# Shaping a minibinder for an actinomycete deaminase

How can a small protein grip a surface where acidic, basic and greasy side chains lie close together? That is the problem posed by this site on a CMP/dCMP-type deaminase domain-containing protein from Actinomycetes, where a strand and its adjoining loop run beside helices.

Target sequence: MYSEAELSGIDRRGLDRAIQAAADAKATGNLAFGAVLFDADGLEQGSAYNTVLTTGDPTEHAETQLVRLVAPRMTREELEKSTLYASCEPCPMCSGAIFSAGIRRVLYALPSARLRAIVDEAGGTRMPSLLLTTKQVLAAGEVESFVDGGFPIPAGEALFR

Starting binder, 93 residues: DDEDEAEIEVLAVEPLDDDMVELTFRVRMKSGVEVEQRIPIPRRDATFRLVFADPGGRVIDLRIAVRKLGENTLQITITFGRSQVTVEVEVDQ

A model of the two together, with the target as the first chain:
Amino acid sequence: MYSEAELSGIDRRGLDRAIQAAADAKATGNLAFGAVLFDADGLEQGSAYNTVLTTGDPTEHAETQLVRLVAPRMTREELEKSTLYASCEPCPMCSGAIFSAGIRRVLYALPSARLRAIVDEAGGTRMPSLLLTTKQVLAAGEVESFVDGGFPIPAGEALFR
Amino acid sequence: DDEDEAEIEVLAVEPLDDDMVELTFRVRMKSGVEVEQRIPIPRRDATFRLVFADPGGRVIDLRIAVRKLGENTLQITITFGRSQVTVEVEVDQ
């Protein structure tokens, strides 16, 4: 019988799935951002990836699109027990969408600051960022959220190199 | 054409650990839209819903049912609207 203290198996699979979705975004010509939602049992309920460039809508971030897809299809109780996994740290817009949906557990692989460093080191061009972190935005909420990230997953960073 | 019909194909079922397998499947709709997904599913009786969108924003809403038939045998059913596929697979522990 394994100890239930081992959290990384399900959460690692969620992060790997989000990174897979990010790779799909890149293959369609979009920015390499992906997100997935697991229910309380670790079963995937939905996924999304960035479609900003293919739709022309600057709000079509992976996490915001994911919320739009799953929220009308899940009960509030189900959403409150779910976990959102993102390939990159959610921006403040996406953090607001997550909170509004009732999703209280968020994990991400690549921090926004690290992504900005990778792009800058490569000499790339990027849009200006809102610098509040997911954790800062969700900490301002009326209910508590769990946010963790910065897990070193090489496949996630490779999408930006 | 009929938005609730599709060709559904199970491409692979691979072990992940004692509790989970990885299901790879493809959905091809009458419109010509084709999506492929690779997701973990349980090695136990379970039914769950999977929703995602294609690059054009079309929502794809699926039901996946798993039935454990034996120690290493799973029955997997994927439903999209009126279309359904069921497979039986042997998967190592």

All structures and binding effects here are computed, and none has been checked by experiment. Each trial changes binder residues in the incumbent, the leading design at that point.

## Trial 1

Q: What do Arg49Trp and Val51Gln, both on strand 4, do?

A: Predicted affinity falls steeply, so the starting design stays. Originally, Arg49 lies against target Arg73 despite their like charges, while Val51 makes backbone hydrogen bonds with target Gln45 and Ser47 and touches Leu69 and Arg73. The variant has no reliable modeled placement, so contacts cannot explain the loss.

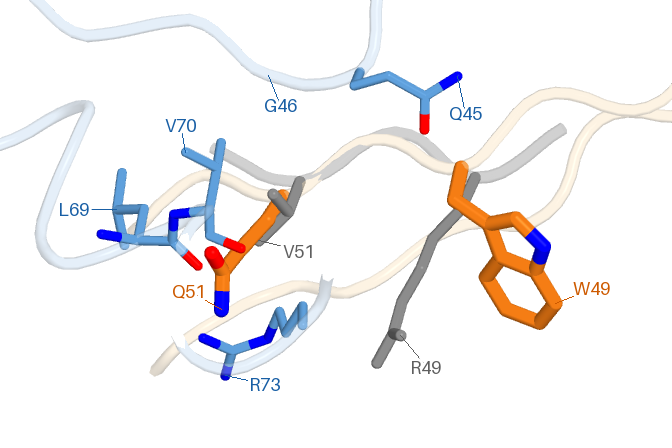
Val51Gln and Arg49Trp overlaid on the earlier pose, with old side chains gray, new ones orange, and target Gln45, Leu69, Val70 and Arg73 blue. These views use one predicted model apiece and draw its polar contacts as dashes; the text follows the consensus of the predictions, so the two can differ.

## Trial 2

Q: How does Leu50Asn, on strand 4, fare?

A: It greatly outperforms in silico and becomes the incumbent. Leucine rests against target Glu44, whereas asparagine hydrogen-bonds to that residue's backbone. A small amide plausibly suits this polar spot better than a hydrocarbon. Binder Gln37 also switches its hydrogen bond from target Arg17 to Ser47.

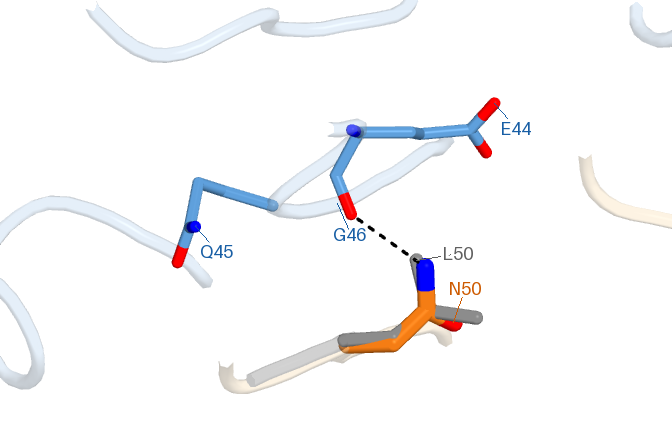
Leu50Asn beside target Glu44, Gln45 and Gly46.

## Trial 3

Q: What follows from Met20Phe on strand 2 with Val66Ile on strand 5?

A: The pair is predicted to boost binding and is carried forward. Methionine only grazes target Arg13, but phenylalanine settles against it, as aromatic rings often do with arginine. Position 66 has no lasting target contact either way, and binder Pro55 leaves target Thr28. The ring is the likelier contributor, though it is not tested alone.

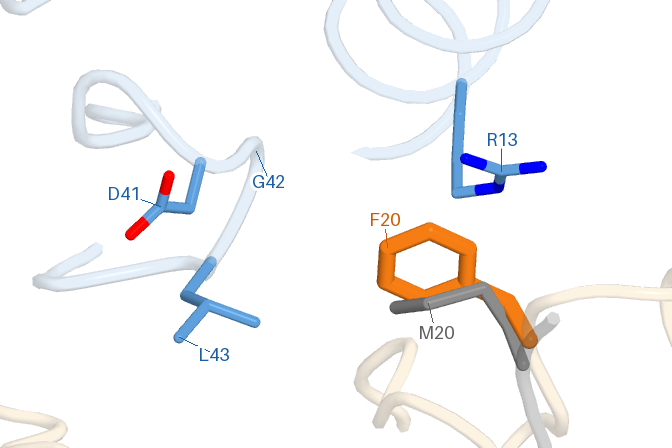
Met20Phe near target Arg13, Gly42 and Leu43.

## Trial 4

Q: What about Arg44Ile, in a loop, with Val51Met?

A: Binding is much less likely, by the model, and the incumbent stands. Isoleucine loses the arginine's faint touch on target Asp41 and Leu43. Methionine keeps the backbone bonds but leaves target Leu69, contacting Gln45, Val70, Arg73 and Met74. It may be too long for the valine's niche, although either change could be responsible.

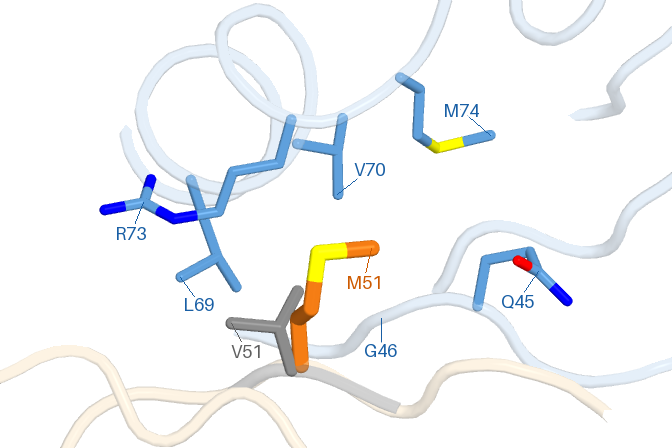
Val51Met among target Gln45, Leu69, Val70, Arg73 and Met74.

## Trial 5

Q: How do Arg49Val and Phe52Gln, both on strand 4, compare?

A: They are predicted to be highly damaging and are dropped. Arg49 in the incumbent touches target Arg73 and hydrogen-bonds to its backbone, while the shorter valine merely skims target Glu44 through Gly46. Position 52 stays marginal. Binder Asn50 still bonds to target Glu44, but no longer to its backbone. Losing both backbone links may explain the decline.

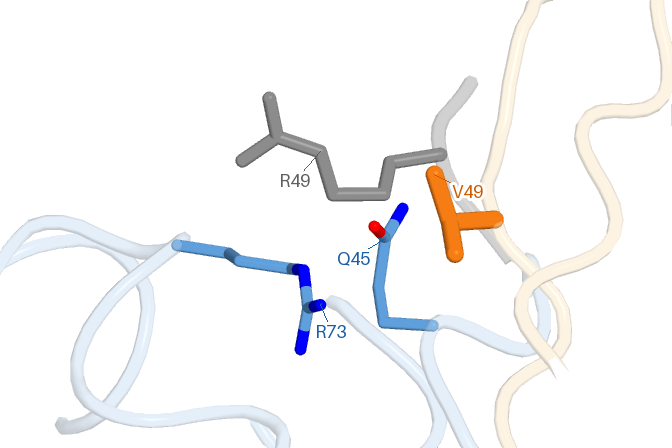
Arg49Val with target Gln45 and Arg73.

## Trial 6

Q: Does the loop change Gly56Asp matter?

A: It is predicted to be tolerated without benefit, so glycine stays. Neither residue keeps contact with the target, which presumably leaves the added charge without a partner.

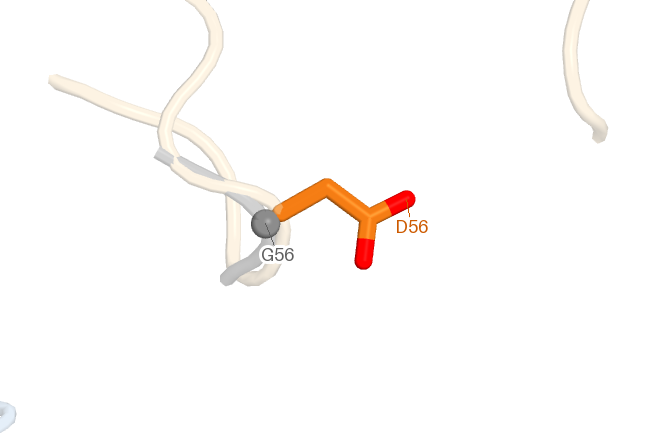
Gly56Asp, with no target residue near enough to draw.

## Trial 7

Q: What happens with Phe48Tyr and Ala53Lys on strand 4?

A: Predicted affinity rises, giving a new incumbent. Tyrosine retains phenylalanine's contact with target Leu43. Where alanine hardly reaches target Leu69, lysine lays its chain against it and hydrogen-bonds to Gln65. Binder Asp61 also nestles against target Arg73, while Arg49 loses its backbone bond there. Lysine's greasy stem and polar tip offer a reasonable explanation, but tyrosine may share the credit.

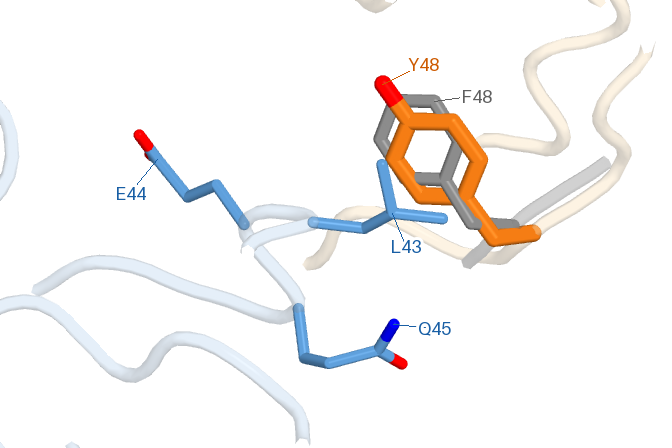
Phe48Tyr beside target Leu43, Glu44 and Gln45.

## Trial 8

Q: What is the effect of Tyr48Phe with Lys53Gln?

A: The variant underperforms in silico and is set aside. Either ring contacts target Leu43. Glutamine still touches target Leu69 but lacks lysine's hydrogen bond to Gln65. That suggests the bond is useful, though the tyrosine hydroxyl disappears in the same step.

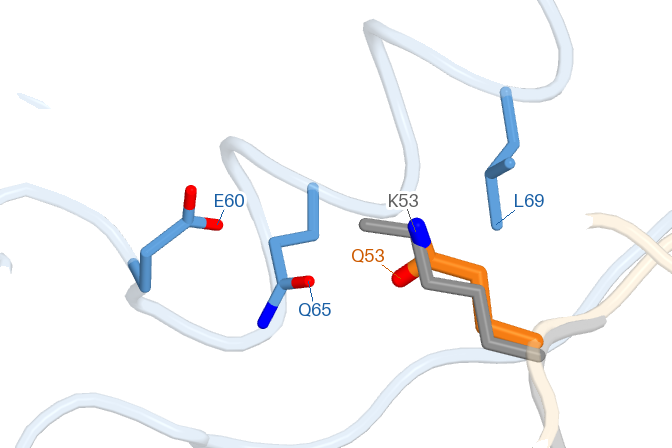
Lys53Gln near target Glu60, Gln65 and Leu69.

## Trial 9

Q: Where do Asn50Glu and Phe52Leu lead?

A: Together they are predicted to diminish binding sharply, and neither is kept. Glutamate gives up asparagine's backbone hydrogen bond and sets a negative charge against target Glu44, making repulsion a likely cause. At position 52, phenylalanine brushes target Ser47 and Leu69, and leucine brushes only Ser47.

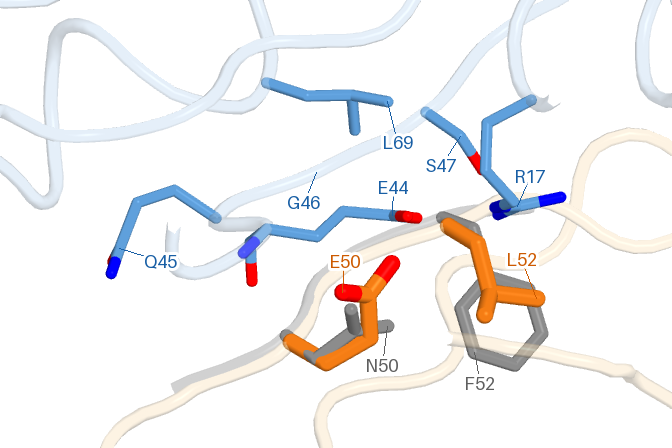
Asn50Glu and Phe52Leu with target Arg17, Glu44, Ser47 and Leu69.

## Trial 10

Q: How does Asp17Glu, on strand 1, do alongside Val51Leu?

A: Predicted affinity falls, leaving the incumbent in place. Position 17 trades its salt bridge with target Arg13 for a hydrogen bond through backbone, and binder Asp18 takes over the bridge. Leucine keeps valine's contacts and adds target Val70. However, binder Lys53 loses target Leu69, and binder Asp61 loses its salt bridge to Arg73. The extra bulk may displace these neighbors.

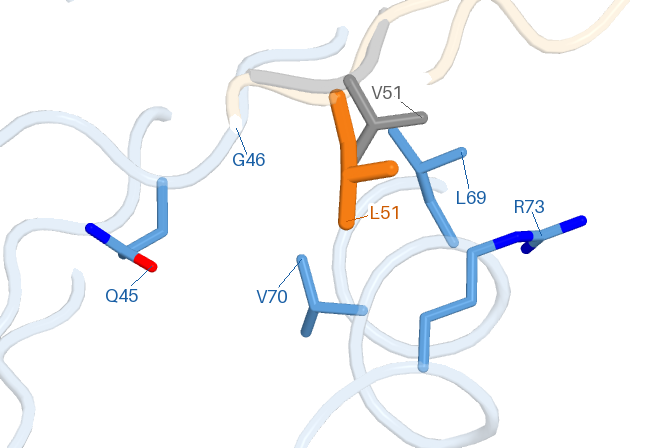
Val51Leu among target Gln45, Leu69, Val70 and Arg73.

## Trial 11

Q: What does Phe52Tyr do?

A: Predicted affinity holds level, and phenylalanine remains. Both rings only skim target Ser47 and Leu69, so the hydroxyl apparently finds little to engage.

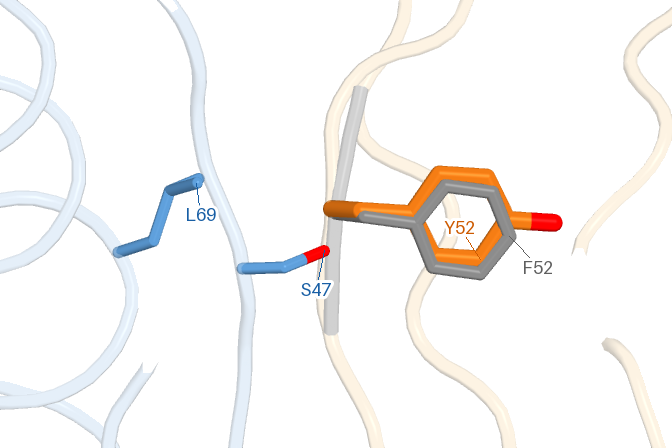
Phe52Tyr near target Ser47 and Leu69.

## Trial 12

Q: What comes of Leu16Phe on strand 1 with Pro40Asp on strand 3?

A: The pair is tolerated in the model but brings no gain and is not adopted. Phenylalanine firms up leucine's light contact with target Arg13. Aspartate forms a salt bridge to that arginine but lacks proline's contact with target Arg17, and binder Asp17 loses its own bridge. Gains and losses seem to cancel.

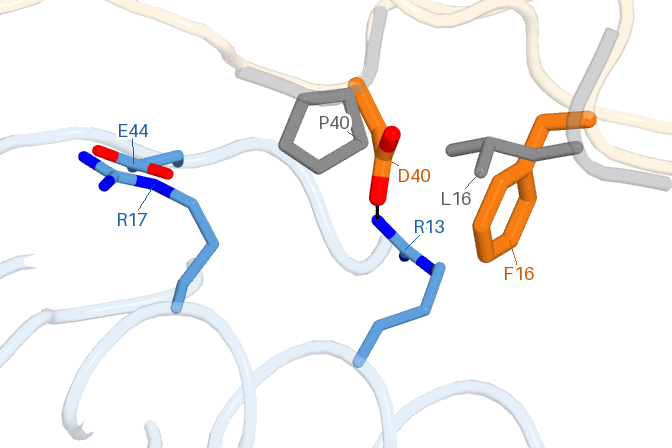
Pro40Asp and Leu16Phe with target Arg13, Arg17 and Glu44.

## Trial 13

Q: How do Phe20Leu and Arg44Gln perform?

A: This variant is less likely to bind, by the model, and is discarded. Phenylalanine now spans target Arg13 and Gly42, whereas leucine reaches only Arg13. Glutamine loses the arginine's slight contact with target Asp41 and Leu43. Either loss could matter, since replacing binder Arg44 also accompanies the decline in trial 4.

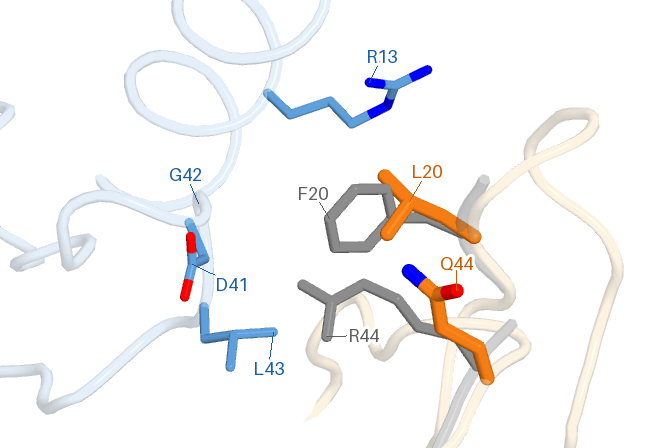
Phe20Leu and Arg44Gln near target Arg13, Asp41, Gly42 and Leu43.

## Trial 14

Q: What does Asp17Glu do alone?

A: Predicted binding is essentially unchanged, so aspartate stays. Glutamate again makes a backbone hydrogen bond with target Arg13, while binder Asp18 supplies the salt bridge, apparently compensating. This points to Val51Leu as the damaging change in trial 10.

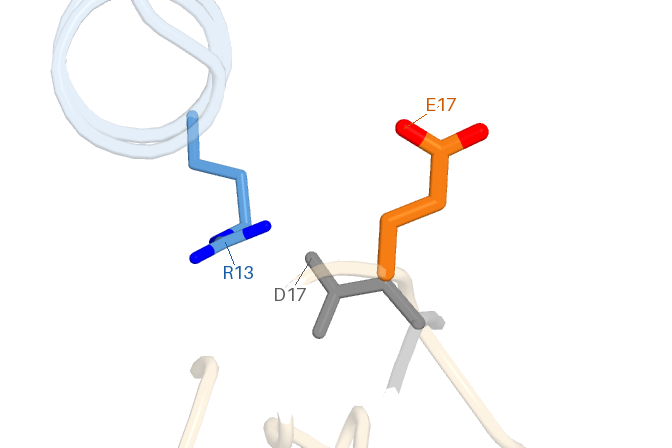
Asp17Glu beside target Arg13.

## Trial 15

Q: What results from Ile39Asn, on strand 3, with Val51Gln?

A: The combination underperforms in silico, and the incumbent remains. Asparagine replaces isoleucine's nonpolar contact with target Glu44 by a hydrogen bond. Glutamine keeps valine's contacts and adds a hydrogen bond to target Arg73. Yet binder Asn50 loses its backbone link to Glu44, binder Phe20 leaves Arg13, and binder Lys53 leaves Leu69. The new bonds seem not to repay those losses.

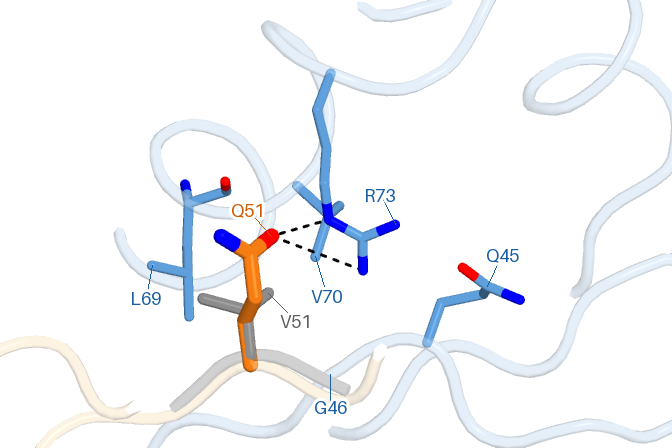
Val51Gln among target Gln45, Leu69, Val70 and Arg73.

## What the target wants

The best design comes from trial 7 and carries Met20Phe, Phe48Tyr, Leu50Asn, Ala53Lys and Val66Ile. It far outperforms the start in silico, with a confidently modeled interface.

Final sequence: DDEDEAEIEVLAVEPLDDDFVELTFRVRMKSGVEVEQRIPIPRRDATYRNVFKDPGGRVIDLRIAIRKLGENTLQITITFGRSQVTVEVEVDQ

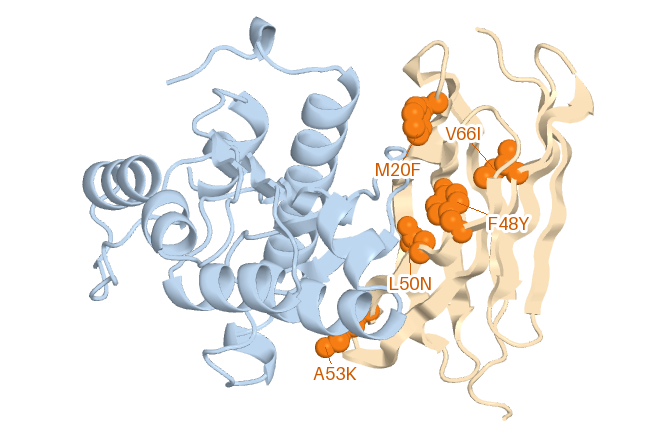
The final complex, with the target pale blue, the binder pale orange and side chains that differ from the start as orange spheres.

The predictions favor a binder whose strand 4 pairs with the target's backbone at Gln45 and Ser47. Compact valine suits binder position 51, against target Leu69 and Arg73. Position 50 favors a small neutral amide that bonds to the backbone of target Glu44, the clearest single gain.

Evidence from paired changes supports an aromatic ring at binder position 20, over target Arg13 and Gly42, and tyrosine at 48, against target Leu43, together with lysine at 53, reaching target Gln65 and Leu69. Binder acids at 17 and 61 complement target Arg13 and Arg73, while binder Ile39, Pro40, Pro42 and Val59 add nonpolar contact.

The predictions argue against longer side chains at binder position 51 and an acid at 50. They also suggest keeping binder Arg44 and Arg49, although neither is replaced alone. Extra contacts appear to offer little when they cost existing ones.